The surface that the binder covered was built mostly of loops, with some strand and a little helix. It belonged to a restriction endonuclease S subunit from Bacteroidales, possibly just one domain of that protein, and the binder was a 115-residue nanobody. Every structure here, and every gain, loss or lack of change, was a computational estimate rather than a measurement.

Target sequence: VDSIFTANEFPKVPFKEIYVRAGEGGTPATSNPEYYDNGTIPFIKIDDLQNKYIKTNKDCITELGLQKSSAWIVPANSIIYSNGATIGAISINLFPVCTKQGILGVVPKADINVEFLYYFMTSTAFTKAVERIVTEGTMRTAYLKDINHIPCPVPCSVKQDEIAKLLSTLSEKLENEVIFQMKLQKQKEFLLSQMFI

Starting nanobody: EVQLVESGGGLVQTGDSLRLSCAASGSIETFPMMAWFRQAPGKQRELVARVAVGVGAQYADFAKVRFTISRDTAKQTVYLQMSSLRPEDTAVYYCAVTDPIDFYWGQGTQVTVSS

Backbone model:
């Protein structure tokens, strides 16, 4: 991943130039059950950012909760990125969601492949830039205003698609190997438990 | 202008199976997410299952073994196959779908499971 972003000298733009909208979400007042009871709008917290694509969400908010808070609907095919508690947790939402504060929604411009952007934001170039922001600041938060200055590679759309496909293929293969190893470990543990009773 | 037509609910006995259907219509070619929710009397509405483009199916814990969600993309229809039904599955079952920004809901279909 990192060698793709460093070995090829792509044109670079500030992070603020790659999105049409970015911002933290908001948490509707938790003491008011009208914002949560019977809620159906997925409300993303840090624990929901475990996978490349958001698969689960523990919580939902109501339309009233959305209207009465800083929450906003992040459209499908955006980046969901934690800039607070667990800085760097990142996923792509394939359906509309809202996020709590401390989790950015980043809606990419039409010429930005969201998969390409996802992989760049997991790269050492990006993660080290964020670490510098946090280290030089007084808070353990990477504010969007500072992230906006990070240089982002923006190759042509065809190249973005090629890179995203390559990295997605490698990531799927790696994930399948991890799952396979976990299944083998479970099988080993089961067999041992049957042998040594 | 998304319209949802639910069908397949009814009164059944413990152990029976039911298949719920929800046909979606509108201007969008593909709905990113289609889902089933349920609401039992006196309880909060809860997710039963959903299927989203790119990530597949997700199930509530109570549904993982006994229920199967599927979609027919050509018909823009989502199904919920429910087997081994229990009295606690009695609820109004709601179909939900999304376009990229908005959420849409069906009117609900009653499922009643008798002892």
């Amino acid at each position: 991943v990192d060698s793709i972003f460093t070995a090829n000298e792509f044109p670079k733009v500030p992070f603020k130039e790659i999105y049409v909208r970015a911002g933290e979400g908001g948490t509707p007042a938790t003491s008011n059950p009208e914002y949560y009871d019977n809620g159906t709008i997925p409300f993303i917290k840090i624990d929901d950012l475990q996978n490349k694509y958001i698969k689960t969400n523990k919580d939902c908010i109501t339309e009233l909760g959305l209207q009465k808070s800083s929450a906003w609907i992040v459209p499908a095919n955006s980046i969901i990125y934690s800039n607070g508690a667990t800085i760097g947790a990142i996923s792509i939402n394939l359906f509309p969601v809202c996020t709590k504060q401390g989790i950015l929604g980043v809606v990419p411009k039409a010429d930005i492949n969201v998969e390409f952007l996802y992989y760049f934001m997991t790269s050492t170039a990006f993660t080290k830039a964020v670490e510098r922001i946090v280290t030089e600041g007084t808070m353990r938060t990477a504010y969007l205003k500072d992230i906006n200055h990070i240089p982002c590679p923006v190759p042509c759309s065809v190249k973005q698609d090629e890179i995203a496909k390559l990295l997605s293929t490698l990531s799927e293969k790696l994930e399948n190997e991890v799952i396979f190893q976990m299944k083998l470990q479970k099988q080993k543990e089961f067999l041992l438990s049957q042998m040594f009773i | 202008e998304v319209q949802l037509v639910e069908s397949g609910g009814g009164l059944v006995q413990t152990g029976d199976s039911l298949r719920l259907s929800c046909a979606a219509s509108g201007s969008i070619e593909t709905f990113p997410m289609m889902a089933w929710f349920r609401q039992a009397p006196g309880k909060q509405r809860e997710l039963v299952a959903r299927v989203a483009v790119g990530v597949g199916a997700q199930y509530a814990d109570f549904a993982k073994v006994r229920f199967t969600i599927s979609r027919d993309t050509a018909k823009q229809t989502v199904y919920l196959q429910m087997s081994s039904l229990r009295p606690e599955d009695t609820a109004v079952y709601y179909c939900a779908v999304t376009d990229p920004i908005d959420f849409y809901w069906g009117q609900g279909t009653q499922v009643t499971v008798s002892s």

Residues are numbered sequentially along each chain, not by an antibody scheme. In the starting model, the binder's Met33 in CDR1 and Arg50 and Ala52 in CDR2 gathered around the target's Phe95. CDR3 lay against the target's Pro42, Ala76 and Pro96, while framework residues reached its Asp37, Asn38 and Thr40. Each candidate carried replacements in the nanobody and was compared with the incumbent, the best design up to that point.

The first candidate, D99E/F103L, was a poorer predicted binder than the starting design. In CDR3, Asp99 had only grazed the target's Pro96, whereas Phe103 had rested on its Ile41, Pro42 and Pro96. Leucine offers less flat surface to such a patch, which may have mattered, but the candidate could not be placed reliably and the two replacements were not separated.

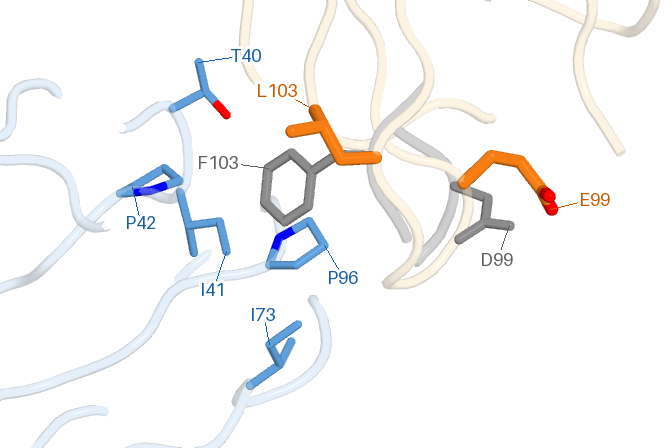
D99E/F103L laid onto the earlier pose near target Ile41, Pro42 and Pro96, with old side chains gray, new ones orange and target residues blue. In every panel, a dashed line is a polar contact in that particular model; some don't hold up in repeat predictions, and the text doesn't count them.

With T30S/P100R, the modelled interaction got stronger, and this candidate became the incumbent. Position 30 in CDR1 had no lasting contact as either threonine or serine. In CDR3, Pro100 had shared a main-chain hydrogen bond with the target's Ala76. Arg100 kept that bond, added one to the Ala76 backbone and packed against Pro75 and Ala76. Arginine suits an exposed loop, having an aliphatic stem for packing and a tip that donates hydrogen bonds. It was the likelier source of the gain, though it was not tested alone.

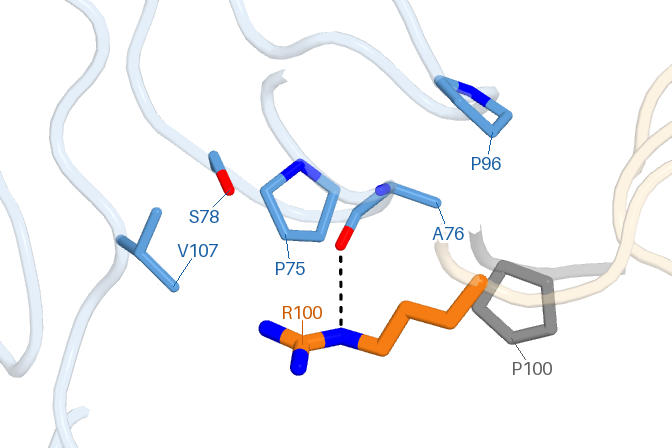
P100R beside target Pro75, Ala76 and Pro96.

Q58S weakened predicted binding. Gln58 in CDR2 had lain against the target's Lys55, and serine was probably too short to reach it, although the model offered no dependable arrangement to confirm this.

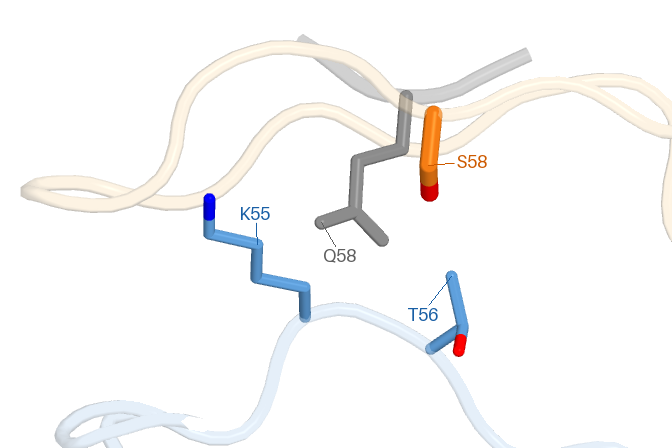
Q58S with target Lys55 and Thr56.

G54A was also predicted to be damaging. Gly54 in CDR2 had just brushed the target's Tyr53 and Leu94, and with alanine the binder's position became uncertain. Either there was little room for a methyl group, or the loop needed a backbone conformation that glycine adopts most easily.

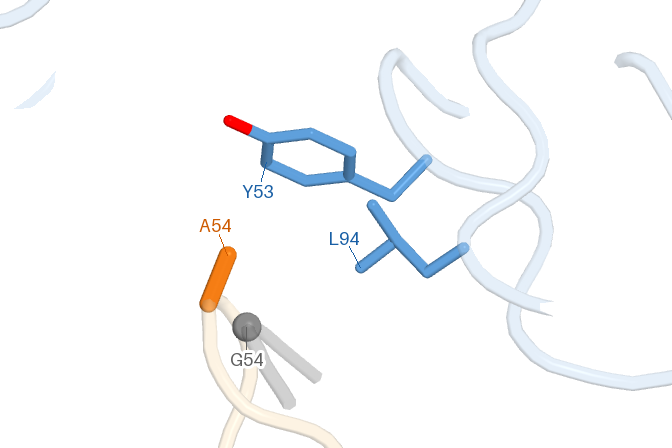
G54A near target Tyr53 and Leu94.

At the same position, G54R made the modelled interaction much weaker and left no trustworthy pose. A long, charged side chain would be harder still to fit beside the target's Tyr53 and Leu94, so the two results together suggested a need for glycine's small size or flexibility.

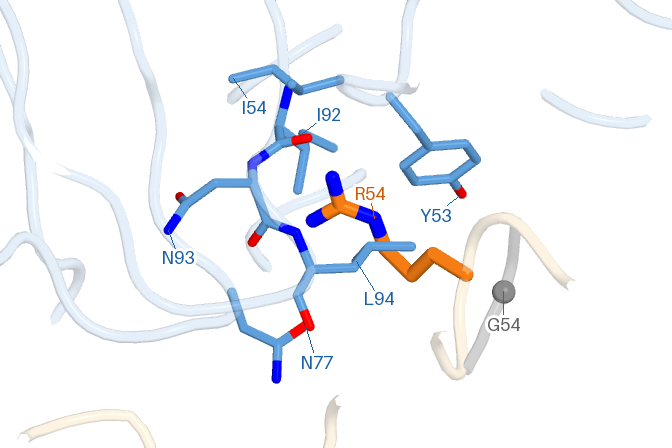
G54R laid onto the earlier pose, among target Tyr53, Asn93 and Leu94.

F103N was far less likely to bind, by the model. The incumbent's Phe103 had covered the target's Pro42 and Pro96, and proline rings make good partners for an aromatic face. A small polar amide would supply little of that packing, a plausible reason why no convincing complex emerged.

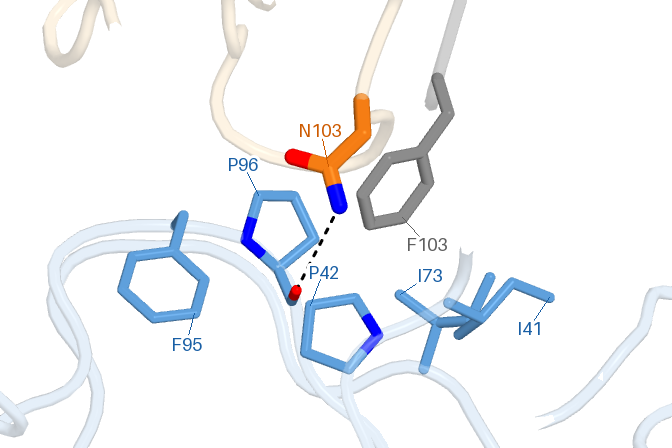
F103N with target Pro42, Phe95 and Pro96.

For I101R/F103W, predicted binding was much weaker. Ile101 in CDR3 had packed against the target's Pro75, and Phe103 against its Pro42 and Pro96. The candidate put a charge at one nonpolar contact and a bulkier ring at the other. Either could have been responsible, and the resulting geometry was too uncertain to tell.

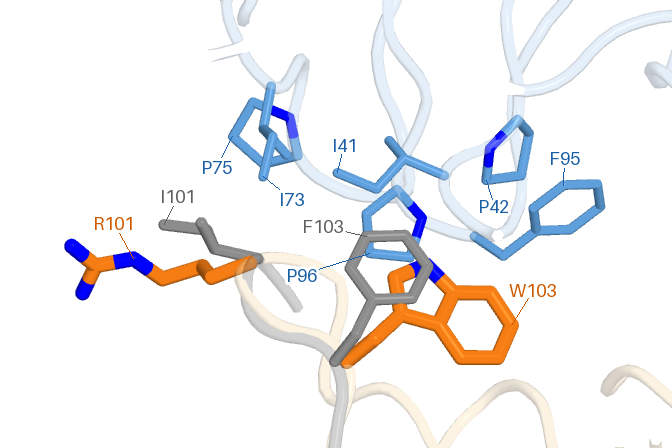
I101R/F103W laid onto the earlier pose near target Pro42, Pro75 and Pro96.

T98V produced a far poorer predicted binder, with no well-defined placement. Thr98 in CDR3 had sat against the target's Pro96. Valine is nearly the same shape, so that contact alone did not explain the loss. Perhaps the threonine hydroxyl helped to hold the loop in shape.

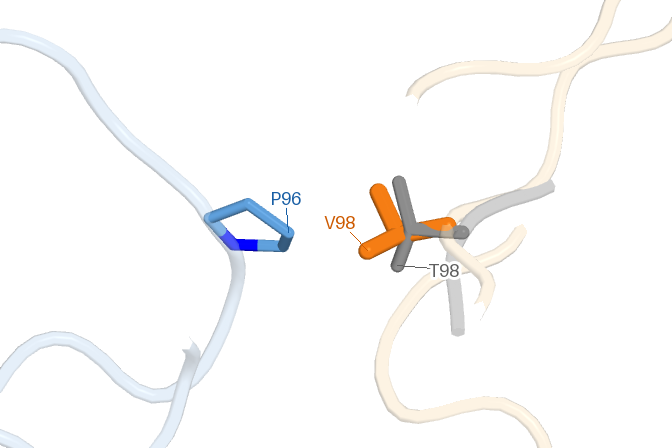
T98V laid onto the earlier pose beside target Pro96.

The pair P32E/F103Y was predicted to be severely damaging. Pro32 in CDR1 had made only glancing contact with the target's Ala76 and Leu94, while Phe103 had lain on its prolines. Glutamate would loosen CDR1 and bring a charge near nonpolar groups, and tyrosine would add a hydroxyl in need of a partner. The model did not settle on a pose, and neither replacement could be singled out.

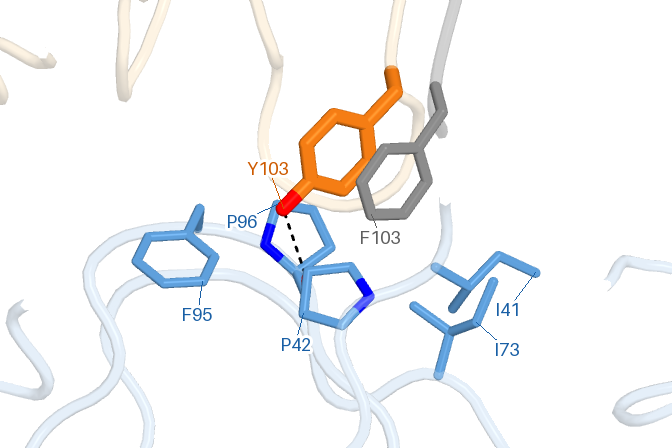
F103Y from the P32E/F103Y candidate, with target Pro42, Phe95 and Pro96.

R100Y left the modelled interaction much weaker, and the binder could no longer be located with confidence. Arg100 had packed on the target's Pro75 and Ala76 and bonded to the Ala76 backbone. Losing the arginine's own bond seemed an incomplete explanation, since proline had managed without it. A broad, rigid ring may simply have fitted poorly against this loop.

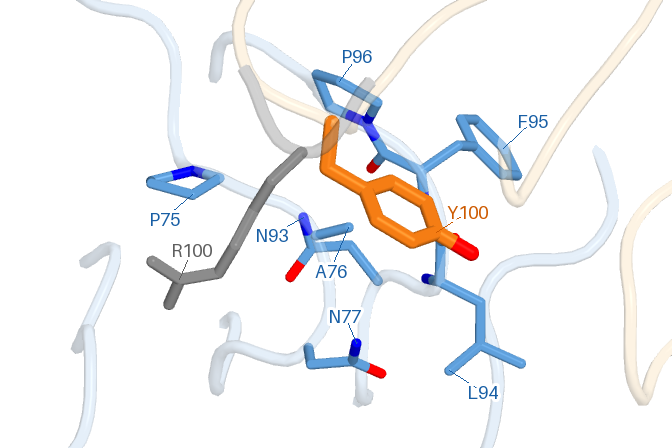
R100Y laid onto the earlier pose near target Pro75, Ala76 and Asn77.

With D99S, the nanobody was less likely to bind, by the model, and its pose was unreliable. Asp99 had scarcely reached the target's Pro96, so direct contacts did not account for the result. A role in supporting CDR3 was one possibility.

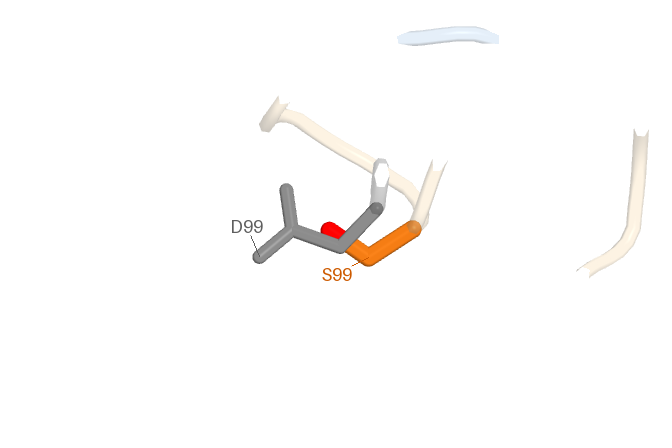
D99S, with no target residue close enough to be drawn.

Predicted binding fell sharply with T98M/R100F, and no credible complex was found. The candidate altered both the threonine on the target's Pro96 and the arginine on its Pro75 and Ala76. The result agreed with the losses from valine at 98 and tyrosine at 100, without showing which position mattered more here.

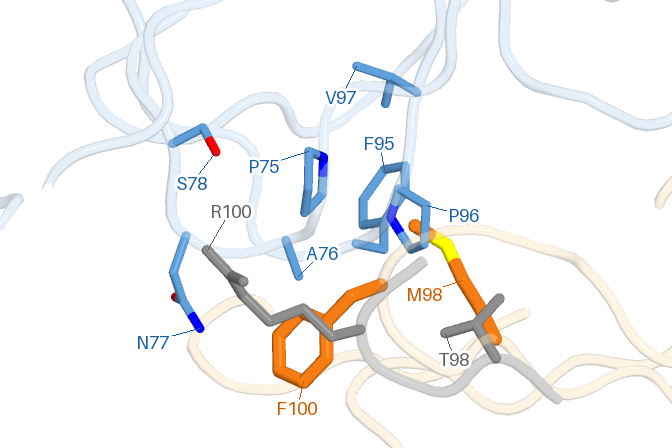
T98M/R100F laid onto the earlier pose near target Pro75, Ala76 and Pro96.

D102H was predicted to be advantageous and joined T30S/P100R in the incumbent. Neither aspartate nor histidine at this CDR3 position touched the target consistently, so the contacts gave no explanation. Removing a negative charge might have acted indirectly, through the loop's conformation or its electrostatics.

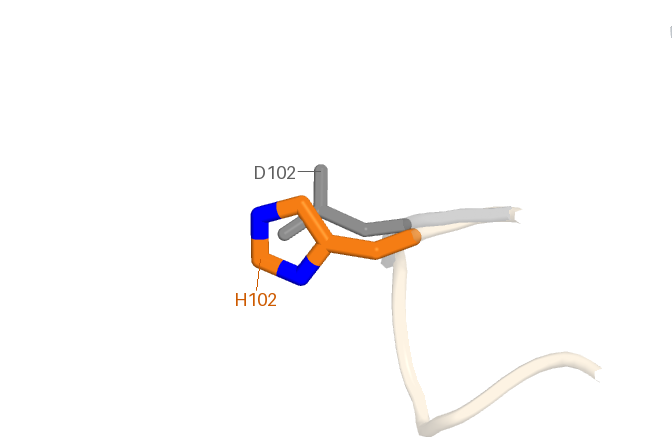
D102H, with no target residue near enough to appear.

V55A gave a poorer predicted binder. The nanobody's Val55 in CDR2 had packed against the target's Tyr53, Lys55 and Leu94. Alanine still met Tyr53 and Leu94 but no longer reached Lys55, suggesting that valine's branched side chain filled this spot more completely.

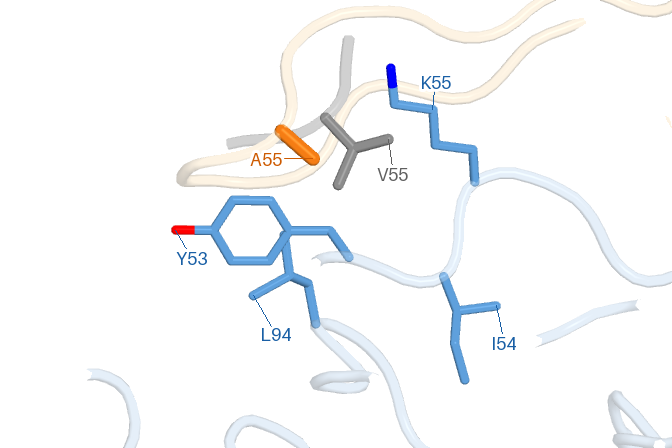
V55A among target Tyr53, Lys55 and Leu94.

With R50L, the modelled interaction got much stronger, and the candidate took over as incumbent. Arg50 in CDR2 had packed on the target's Phe95 and hydrogen-bonded to its Asn57 and the backbone of Lys55. Leucine gave up those bonds and packed on both Leu94 and Phe95, and the whole binder shifted. In the framework, Phe37 came onto the target's Phe95, Leu47 met its Lys55, and Arg45 moved its backbone hydrogen bond from the target's Asn38 to Asn57. The binder's Gln44 and Gln58 left the target's Asp37 and Thr56, respectively. A compact nonpolar residue probably let the nanobody close around Phe95 without the cost of partly burying a charge.

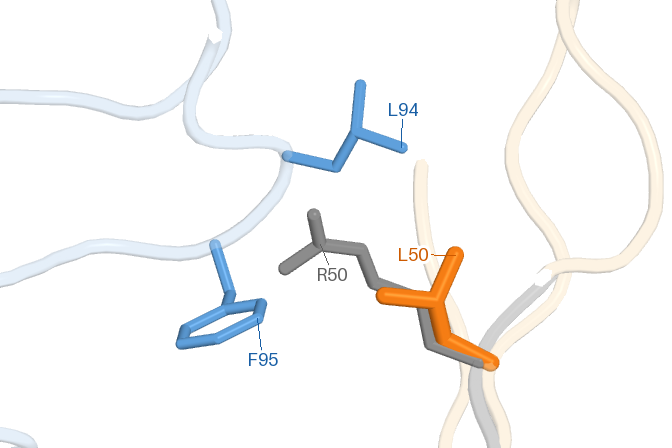
R50L with target Leu94 and Phe95, the old binder laid onto the new pose.

A35L/V55A made predicted binding much weaker and the pose indeterminate. Ala35 in CDR1 had no persistent target contact, while Val55 had rested on the target's Tyr53 and Leu94. V55A alone had caused a smaller loss, so leucine may have added crowding within the nanobody, but that earlier comparison predated the shift in pose.

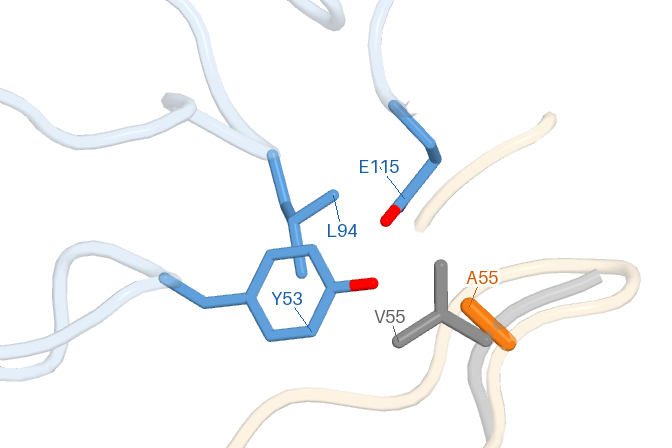
V55A from the A35L/V55A candidate, laid onto the earlier pose near target Tyr53 and Leu94.

M33G was far less likely to bind, by the model, and yielded no dependable complex. Met33 in CDR1 had packed on the target's Phe95 both before and after the shift. Glycine removed that side chain entirely, presumably opening a gap beside the ring and loosening the loop as well.

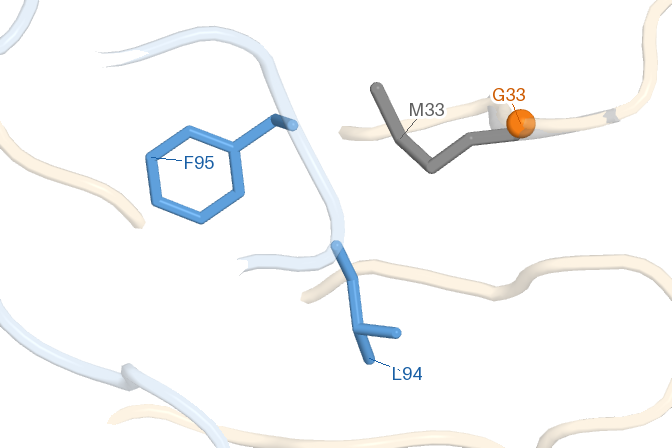
M33G laid onto the earlier pose beside target Leu94 and Phe95.

The best design overall was therefore T30S/R50L/P100R/D102H, a far better predicted binder than the start, with a confidently modelled interface.

Final nanobody: EVQLVESGGGLVQTGDSLRLSCAASGSIESFPMMAWFRQAPGKQRELVALVAVGVGAQYADFAKVRFTISRDTAKQTVYLQMSSLRPEDTAVYYCAVTDRIHFYWGQGTQVTVSS

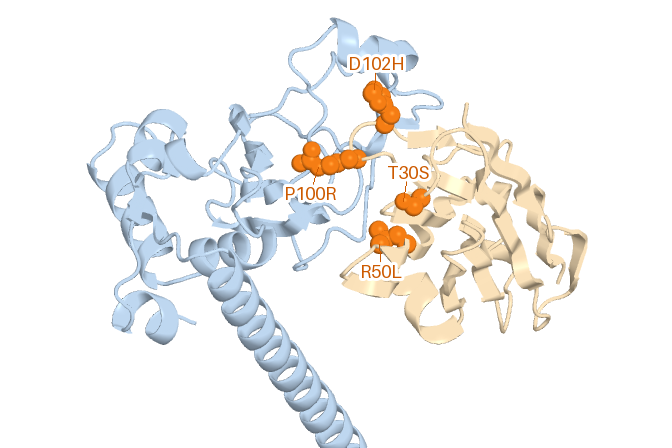
The final complex, with the target pale blue, the binder pale orange and side chains that differ from the start as orange spheres.

Above all, the predictions favored a nonpolar setting for the target's Leu94, Phe95 and Pro96. The binder's Met33, Phe37, Leu47, Leu50 and Phe103 surrounded Phe95, and leucine at 50 was much preferred to arginine despite the lost hydrogen bonds. In CDR3, they favored phenylalanine at 103 over the target's Pro42 and Pro96, threonine at 98 against Pro96, and arginine at 100 along Pro75 and the Ala76 backbone. In CDR2, they favored glycine at 54, valine at 55 and glutamine at 58, near the target's Tyr53. The binder's Ile101 on Pro75, Trp105 on Thr40 and backbone bonds to Asn57 completed the modelled interface, though none was tested alone. Away from firm contacts, aspartate was preferred to serine at 99 and histidine to aspartate at 102.

The predictions argued against adding a side chain at binder position 54, trimming 33, 55 or 58, putting an aromatic ring at 100, losing the hydroxyl at 98, or placing a small polar residue at 103. Leucine, tyrosine and tryptophan at 103 were seen only alongside other replacements, so the case against them was less certain.